Editing a minibinder against an archaeal MoaD/ThiS family protein

The target was a MoaD/ThiS family protein from Thermoprotei, possibly a single domain of it: MKVKIRLYALLKDLYGLSEEVLEFNEDRVSVEKILQKISEKNDKIRDFMRSRGESIIILLNGVYAPPDTLVRDGDTLDLLPPASGGS

The starting design was a helical minibinder of 69 residues: SSERIAELISYADLFLDRINNTKSKEQKKKIIDSALMILDFFAKNTDDPAEKAVIERFIKKFRKIRKKL

Backbone model:
Amino acid sequence: MKVKIRLYALLKDLYGLSEEVLEFNEDRVSVEKILQKISEKNDKIRDFMRSRGESIIILLNGVYAPPDTLVRDGDTLDLLPPASGGS
Amino acid sequence: SSERIAELISYADLFLDRINNTKSKEQKKKIIDSALMILDFFAKNTDDPAEKAVIERFIKKFRKIRKKL
């Protein structure tokens, strides 16, 4: 399966790309597994996930998706950083 | 901050784009409900009045769209 990921704000800056197509051998993959794949590919994302990962907002085709949600071929995930507490 | 306001605008544009690319009225409602939940979360987690004002403007816009569906 193929899934398009889009990263926003500081996640885009940490990742270095605003979007990428990820490929998995399975027909369906959990949001959690996709986040693990991204963390394996990028040290800055991995460090962010360890400190603030529970606060990342995941949208599956524009709808909030908890980590156990199954993603299918052709889906789009939007990754939004957590809300900041100031400025 | 001006950077955070630009980010908030990009988030609203994300939701509008997903709504516009969805034919199902029921799916549009789900996207709007997710947008409202997330914008409310952002409003509660910022102390900046300018950011709050931008968020509230988008909340009103999404509520209006939802009402017309």

The site on the target combined a strand surface (R6, Y8, I57, L59, D78 and L80) with the loop from N61 to Y64 and the tail beginning at P81. It offered mostly nonpolar side chains, with R6 and D78 forming an oppositely charged pair. The binder met it with its first two helices. Nothing was measured in the laboratory; structures and outcomes alike came from computational prediction. Each round edited the best design so far, the incumbent, and was judged against it.

Round 1 changed L to R at position 14, R to H at position 18 and I to L at position 31, and ranked far worse. Binder L14 had lain against target Y8, L59 and D78, binder R18 had formed a salt bridge with D78, and binder I31 had touched target G62. The variant could not be placed reliably on the target. A charge in a largely nonpolar pocket was a plausible cause, but the edits could not be separated.

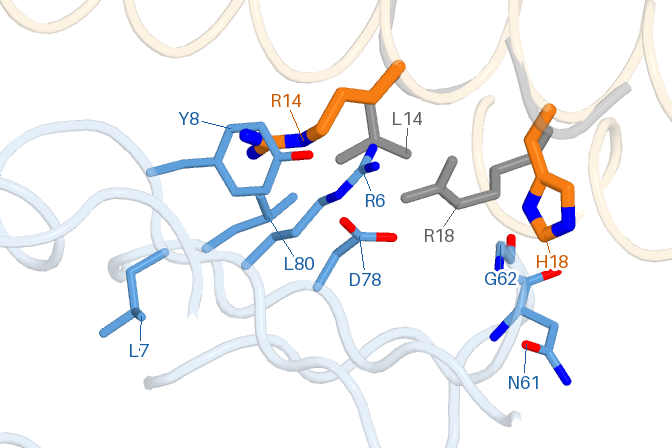
R to H at position 18 and L to R at position 14, overlaid on the earlier pose near target R6, Y8 and D78, with old side chains gray, new ones orange and target residues blue. These views use one predicted model apiece and draw its polar contacts as dashes; a bond that most other predictions lack is treated as absent in the text.

Round 2 changed Y to K at position 11, L to E at position 14 and D to N at position 17. The set was predicted to be strongly deleterious. Binder Y11 had rested on target Y8 and L80, next to binder L14, while D17 only grazed target R6. No dependable complex emerged, perhaps because charged side chains, which are costly to bury, had replaced a hydrophobic patch.

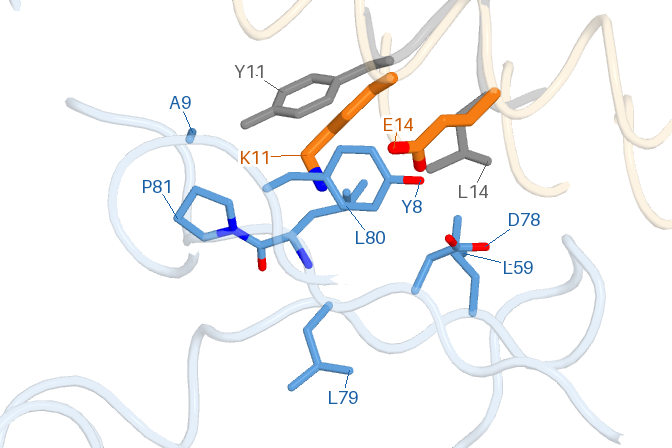
L to E at position 14 and Y to K at position 11, overlaid on the earlier pose near target Y8, L59 and L80.

Round 3 changed F to L at position 15, which was predicted to weaken binding sharply. Binder F15 had leaned on target L59, and with leucine the binding arrangement became uncertain. Both residues are hydrophobic, so the size or flat shape of the ring probably mattered.

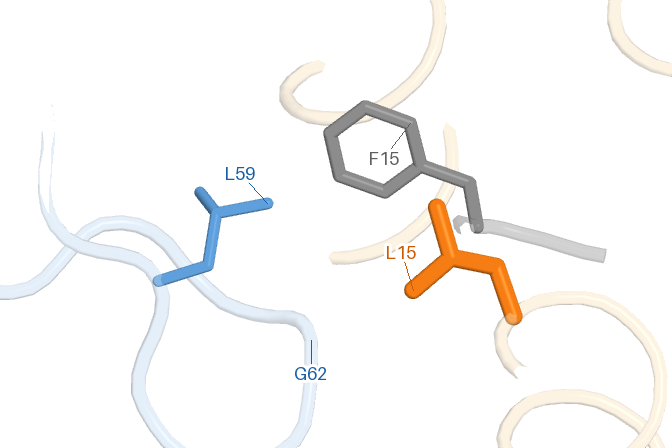
F to L at position 15, with target L59 and G62.

Round 4 changed E to D at position 7, I to V at position 38 and N to L at position 45. The variant ranked better and became the incumbent. Each position kept its target partner: A9, I57 and A83, respectively. Elsewhere, binder F41 shifted from target A83 to I57, and binder R18 lost both its contact with target G62 and its salt bridge to D78. Leucine may have suited the methyl group of A83 better than asparagine had, but the gain belonged to the three edits together.

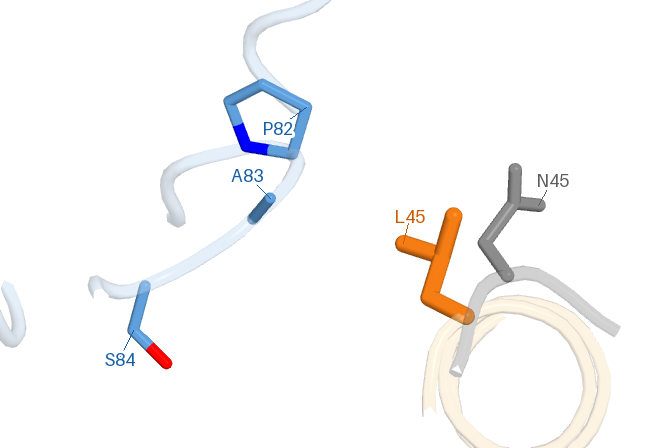
N to L at position 45, with target P82, A83 and S84.

Round 5 changed L to A at position 14, D to R at position 17 and N to A at position 21, and underperformed badly in silico. No trustworthy pose was found. Binder positions 17 and 21 had made no lasting contact with the target, so suspicion fell on position 14, where alanine would leave a gap beside target Y8 and L59.

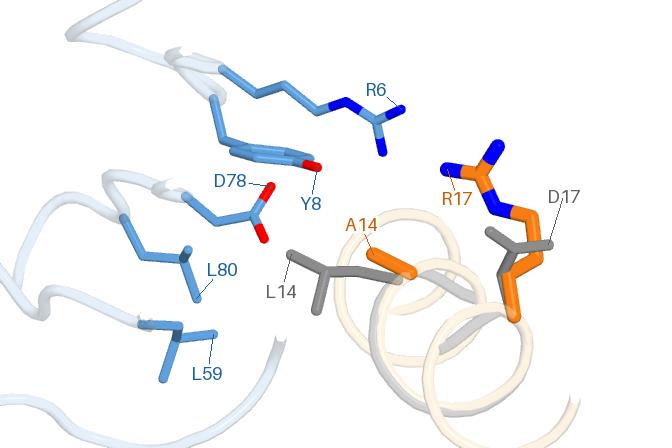
L to A at position 14 and D to R at position 17, overlaid on the earlier pose near target R6, Y8, L59 and D78.

Round 6 changed R to Y at position 18. This edit was predicted to strengthen binding and was carried forward. The arginine had been left touching only target N61, whereas the tyrosine lay along N61, G62 and D78 and hydrogen bonded to R6 and D78. A hydroxyl can both donate and accept hydrogen bonds, which may explain how it suited an oppositely charged pair without repelling either member. Binder Y11 also gained a hydrogen bond to the backbone of target P81, while binder L14 lost touch with target L59.

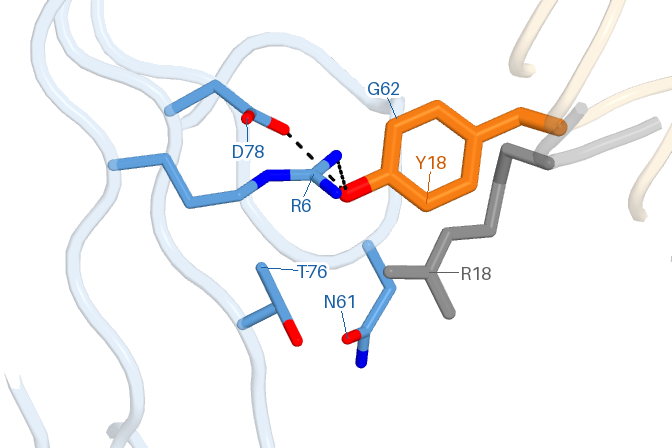
R to Y at position 18, with target R6, N61, G62 and D78.

Round 7 changed E to L at position 3, an edit predicted to be neutral, so the incumbent stayed. The glutamate had no regular partner, while the leucine touched target A83 and formed a hydrogen bond with it, backbone to backbone. Binder R4 lost its own contact with A83, so one interaction may simply have replaced another.

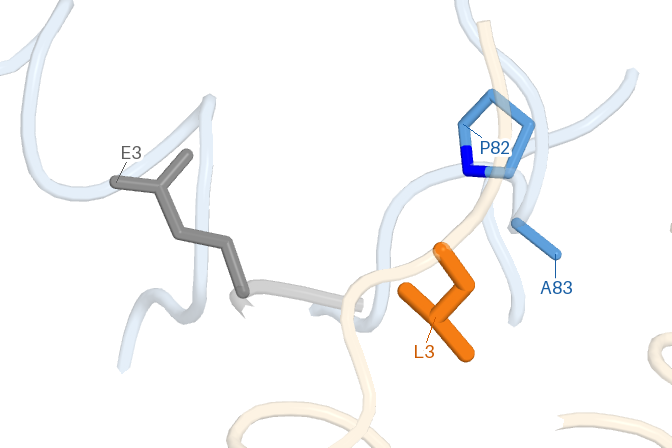
E to L at position 3 near target P82 and A83, with the old binder overlaid on the new pose.

Round 8 changed F to W at position 42. It ranked about level and was not kept. The larger ring stayed against target I57 and exchanged P82 for L80, suggesting that this nonpolar patch had room for more bulk but did not reward it.

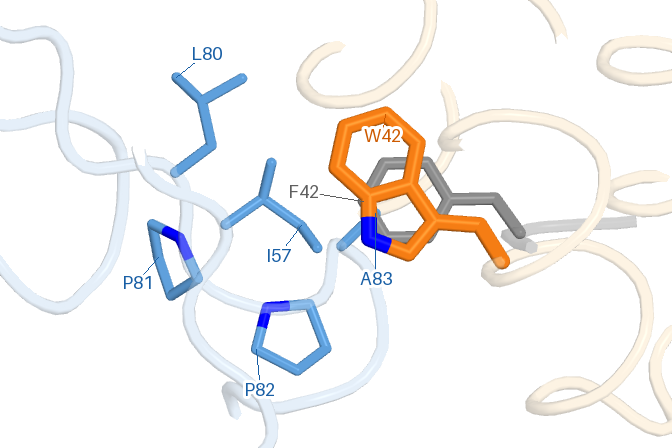
F to W at position 42, with target I57, L80 and P82.

Round 9 changed Y to E at position 18 and was predicted to weaken binding. The glutamate kept the contacts with target N61 and G62 and formed a salt bridge with R6, but it put a negative charge close to D78, where tyrosine had made a hydrogen bond. Binder Y11 also lost its bond to target P81, although binder L14 and F42 picked up target L59 and A83, respectively. Attracting one member of the charged pair apparently did not pay for repelling the other and giving up the ring.

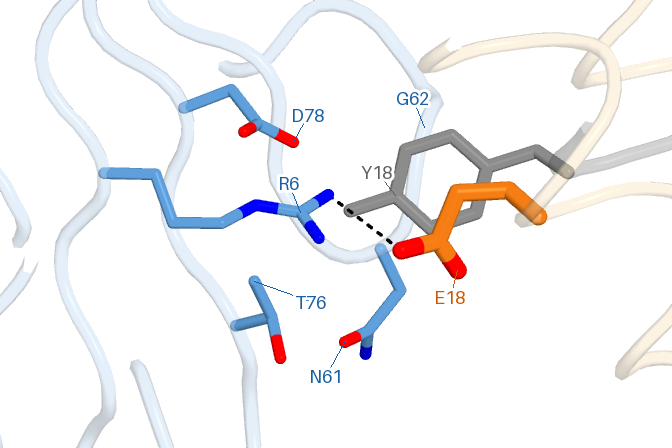
Y to E at position 18, with target R6, N61, G62 and D78.

Round 10 changed L to F at position 14, K to S at position 30 and F to V at position 42, and ranked far below the incumbent. The original residues had met target Y8, D78 and L80 (position 14), V63 (position 30), and I57 and P82 (position 42). The variant had no well-defined place on the target. Crowding at position 14 and lost reach at the other two were both possible explanations.

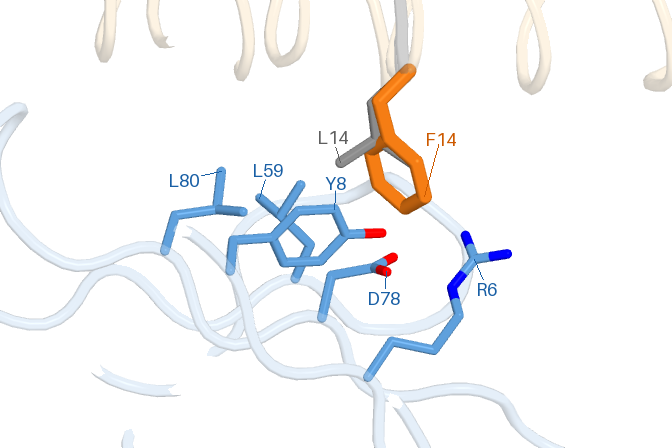
L to F at position 14, overlaid on the earlier pose near target Y8, L59, D78 and L80.

Round 11 changed S to E at position 10, D to R at position 17 and S to D at position 24. This variant outperformed the incumbent in silico and replaced it. Binder E10 reached target Y8, which the shorter serine had not, while binder L14 lost contact with target L80. Neither R17 nor the loop residue D24 engaged the target steadily, so the contacts explained the gain only in part. Arginine was evidently tolerable at position 17, which made it a less likely culprit in round 5.

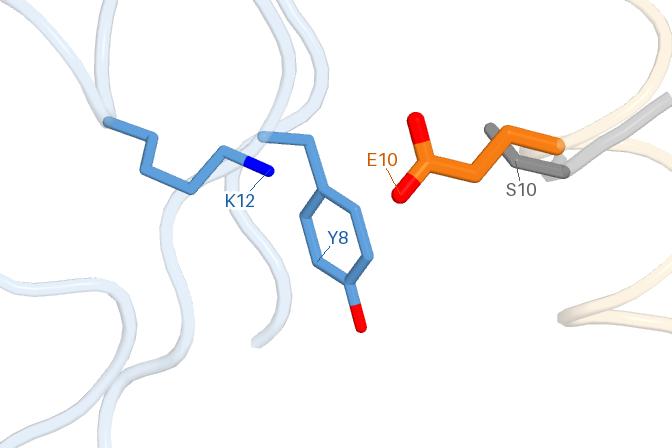
S to E at position 10, with target Y8 and K12.

Round 12 changed Y to R at position 18, F to I at position 42 and K to R at position 61. The combination was predicted to be highly deleterious. Binder R18 hydrogen bonded to target T76 instead of D78 and brought its positive charge near R6. Binder I42 only brushed target A83, giving up the phenylalanine's contacts with I57 and P82, and binder position 61 stayed clear of the interface. New contacts elsewhere, including a salt bridge from binder E10 to target K12, did not compensate. The loss of either ring could have contributed.

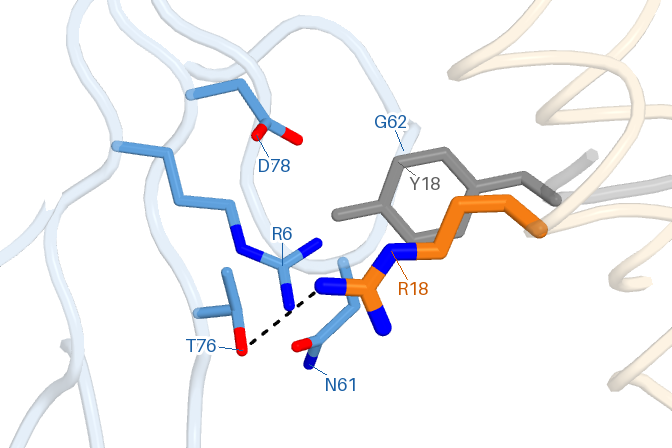
Y to R at position 18, with target R6, T76 and D78.

Round 13 changed Y to F at position 11. It performed on a par with the incumbent in silico, and tyrosine was retained. Phenylalanine gave up the hydrogen bond to the backbone of target P81 but still touched that residue, along with Y8 and L80. The ring therefore seemed to matter more than the hydroxyl.

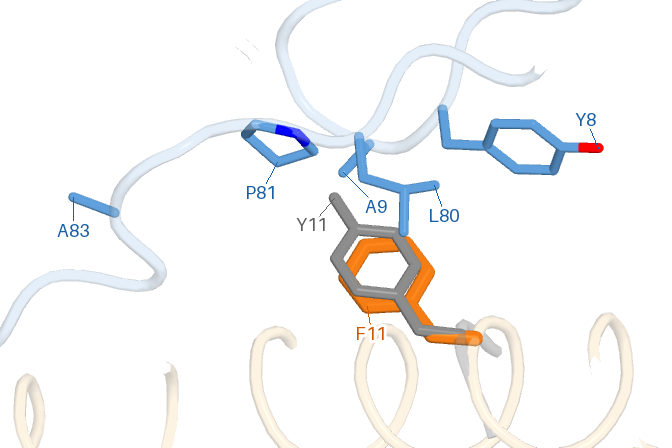
Y to F at position 11, with target Y8, L80 and P81.

Round 14 changed F to L at position 15, this time in the updated design, and again ranked far worse. As in round 3, replacing the ring that met target L59 left no credible pose. The gains made elsewhere had not made it dispensable.

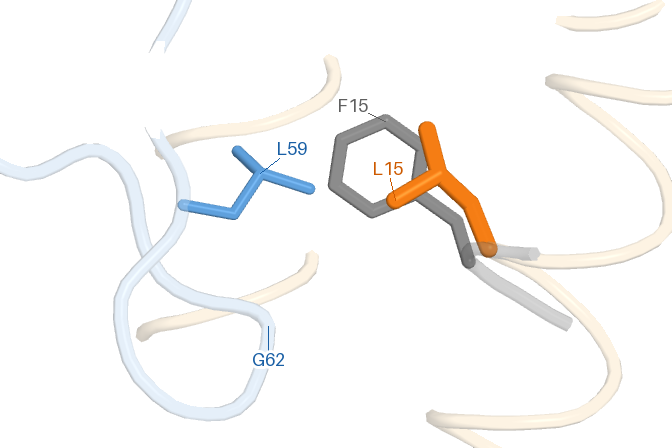
F to L at position 15, overlaid on the earlier pose near target L59 and G62.

Round 15 changed S to V at position 34 and was predicted to weaken binding greatly. Binder S34 had nestled against target V63 and Y64 and hydrogen bonded to the Y64 backbone. With valine, the complex could not be modelled with any certainty. Valine lacks a hydroxyl and is branched close to the backbone, so it may have both removed the bond and crowded the target loop.

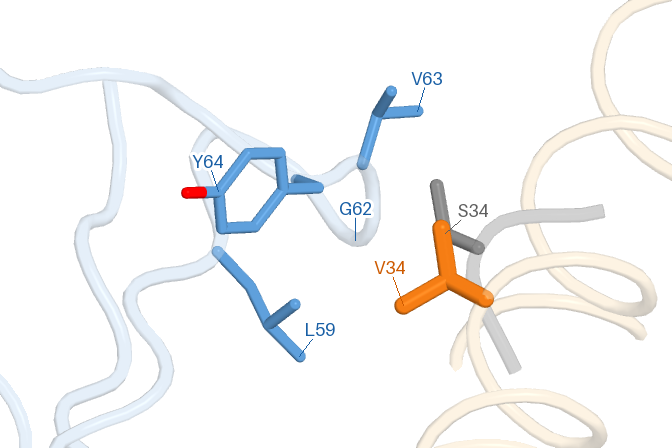
S to V at position 34, with target G62, V63 and Y64.

Round 16 changed F to Y at position 42, which was predicted to be neutral and was not adopted. Tyrosine kept target I57, traded P82 for A83 and hydrogen bonded to the P81 backbone. Binder Y11 lost its bond to that same residue, among other small shifts, so the new hydroxyl appeared to relocate an interaction rather than add one.

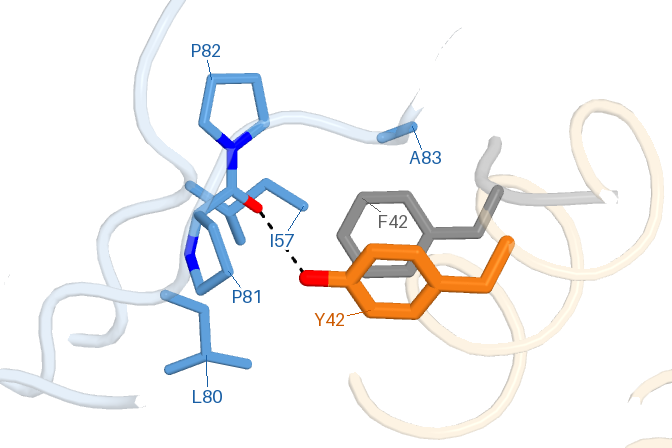
F to Y at position 42, with target I57, P81, P82 and A83.

Round 17 changed R to K at position 4, E to Q at position 10 and Y to L at position 11. The variant underperformed by a wide margin in silico. Binder K4 kept target S84 but lost A83, and binder Q10 still met target Y8. Binder L11 held only target L80, losing Y8 and the bond to P81, and binder Y18, S34 and F42 also shed contacts. Since round 13 had shown the hydroxyl to be expendable, loss of the ring at position 11 was a likely cause, though it was not tested alone.

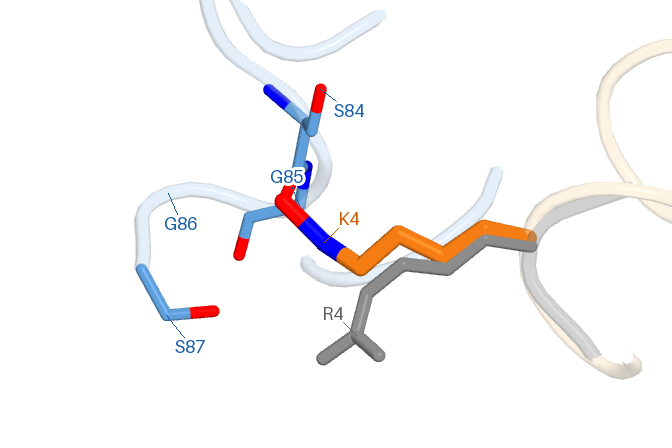
R to K at position 4 near target S84, G85 and G86, with the old binder overlaid on the new pose.

Round 18 changed Y to V at position 18 and ranked much worse. Valine made only glancing contact with target R6, N61 and G62 and offered no hydrogen bond to D78. Binder K30 and S34 also slipped from target V63 and Y64, respectively, despite new contacts at binder positions 10 and 14. Avoiding a charge was apparently not enough; the position also seemed to need reach and a polar tip.

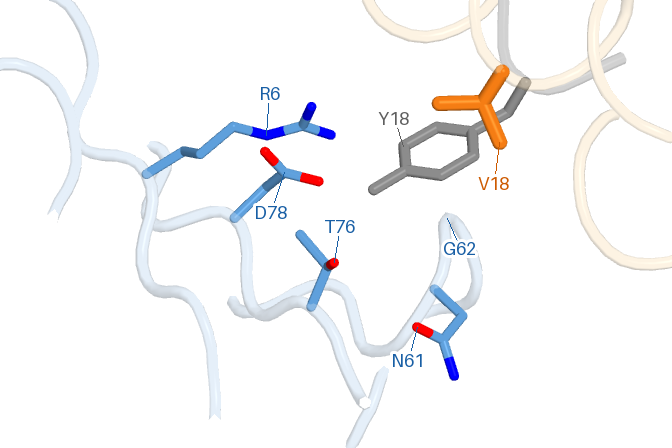
Y to V at position 18, with target R6, N61, G62 and D78.

The best design overall came from round 11 and carried the edits of rounds 4, 6 and 11: D7, E10, R17, Y18, D24, V38 and L45. It ranked far better than the start, and its interface was predicted with confidence.

Its sequence was: SSERIADLIEYADLFLRYINNTKDKEQKKKIIDSALMVLDFFAKLTDDPAEKAVIERFIKKFRKIRKKL

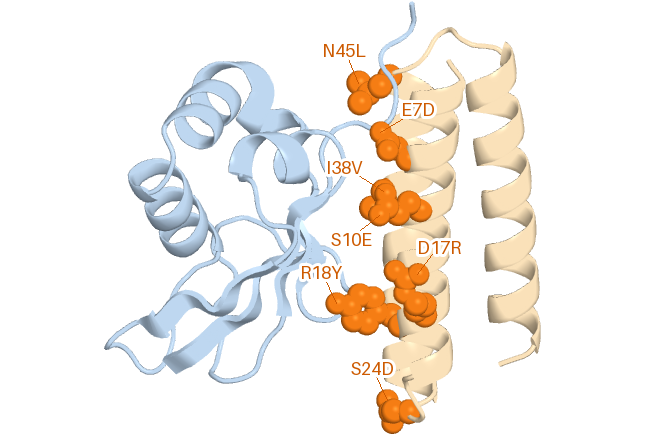
The whole final complex, with the target pale blue, the binder pale orange and side chains that differ from the start as orange spheres.

The predictions favored a binder whose first helix laid hydrophobic side chains across target Y8, L59 and L80. That meant an aromatic ring at position 11, either Y or F, and phenylalanine at position 15, where even leucine was strongly disfavored. Leucine was the safest choice at position 14, since every variant replacing it ranked far worse, although all carried other edits too. At position 18 the preference was for tyrosine, long, uncharged and able to hydrogen bond at the target's R6 and D78 pair.

On the second helix, the predictions favored serine at position 34, against the backbone of target Y64, and an aromatic at position 42 over target I57, where F, W and Y ranked alike. The remaining retained edits helped only as tested, in groups, and extra contact with the target's tail brought no gain on its own. The changes to avoid were charges in the hydrophobic patch, a charged or short side chain at position 18, valine at position 34, and smaller aliphatic residues in place of the rings at positions 11, 15 and 42.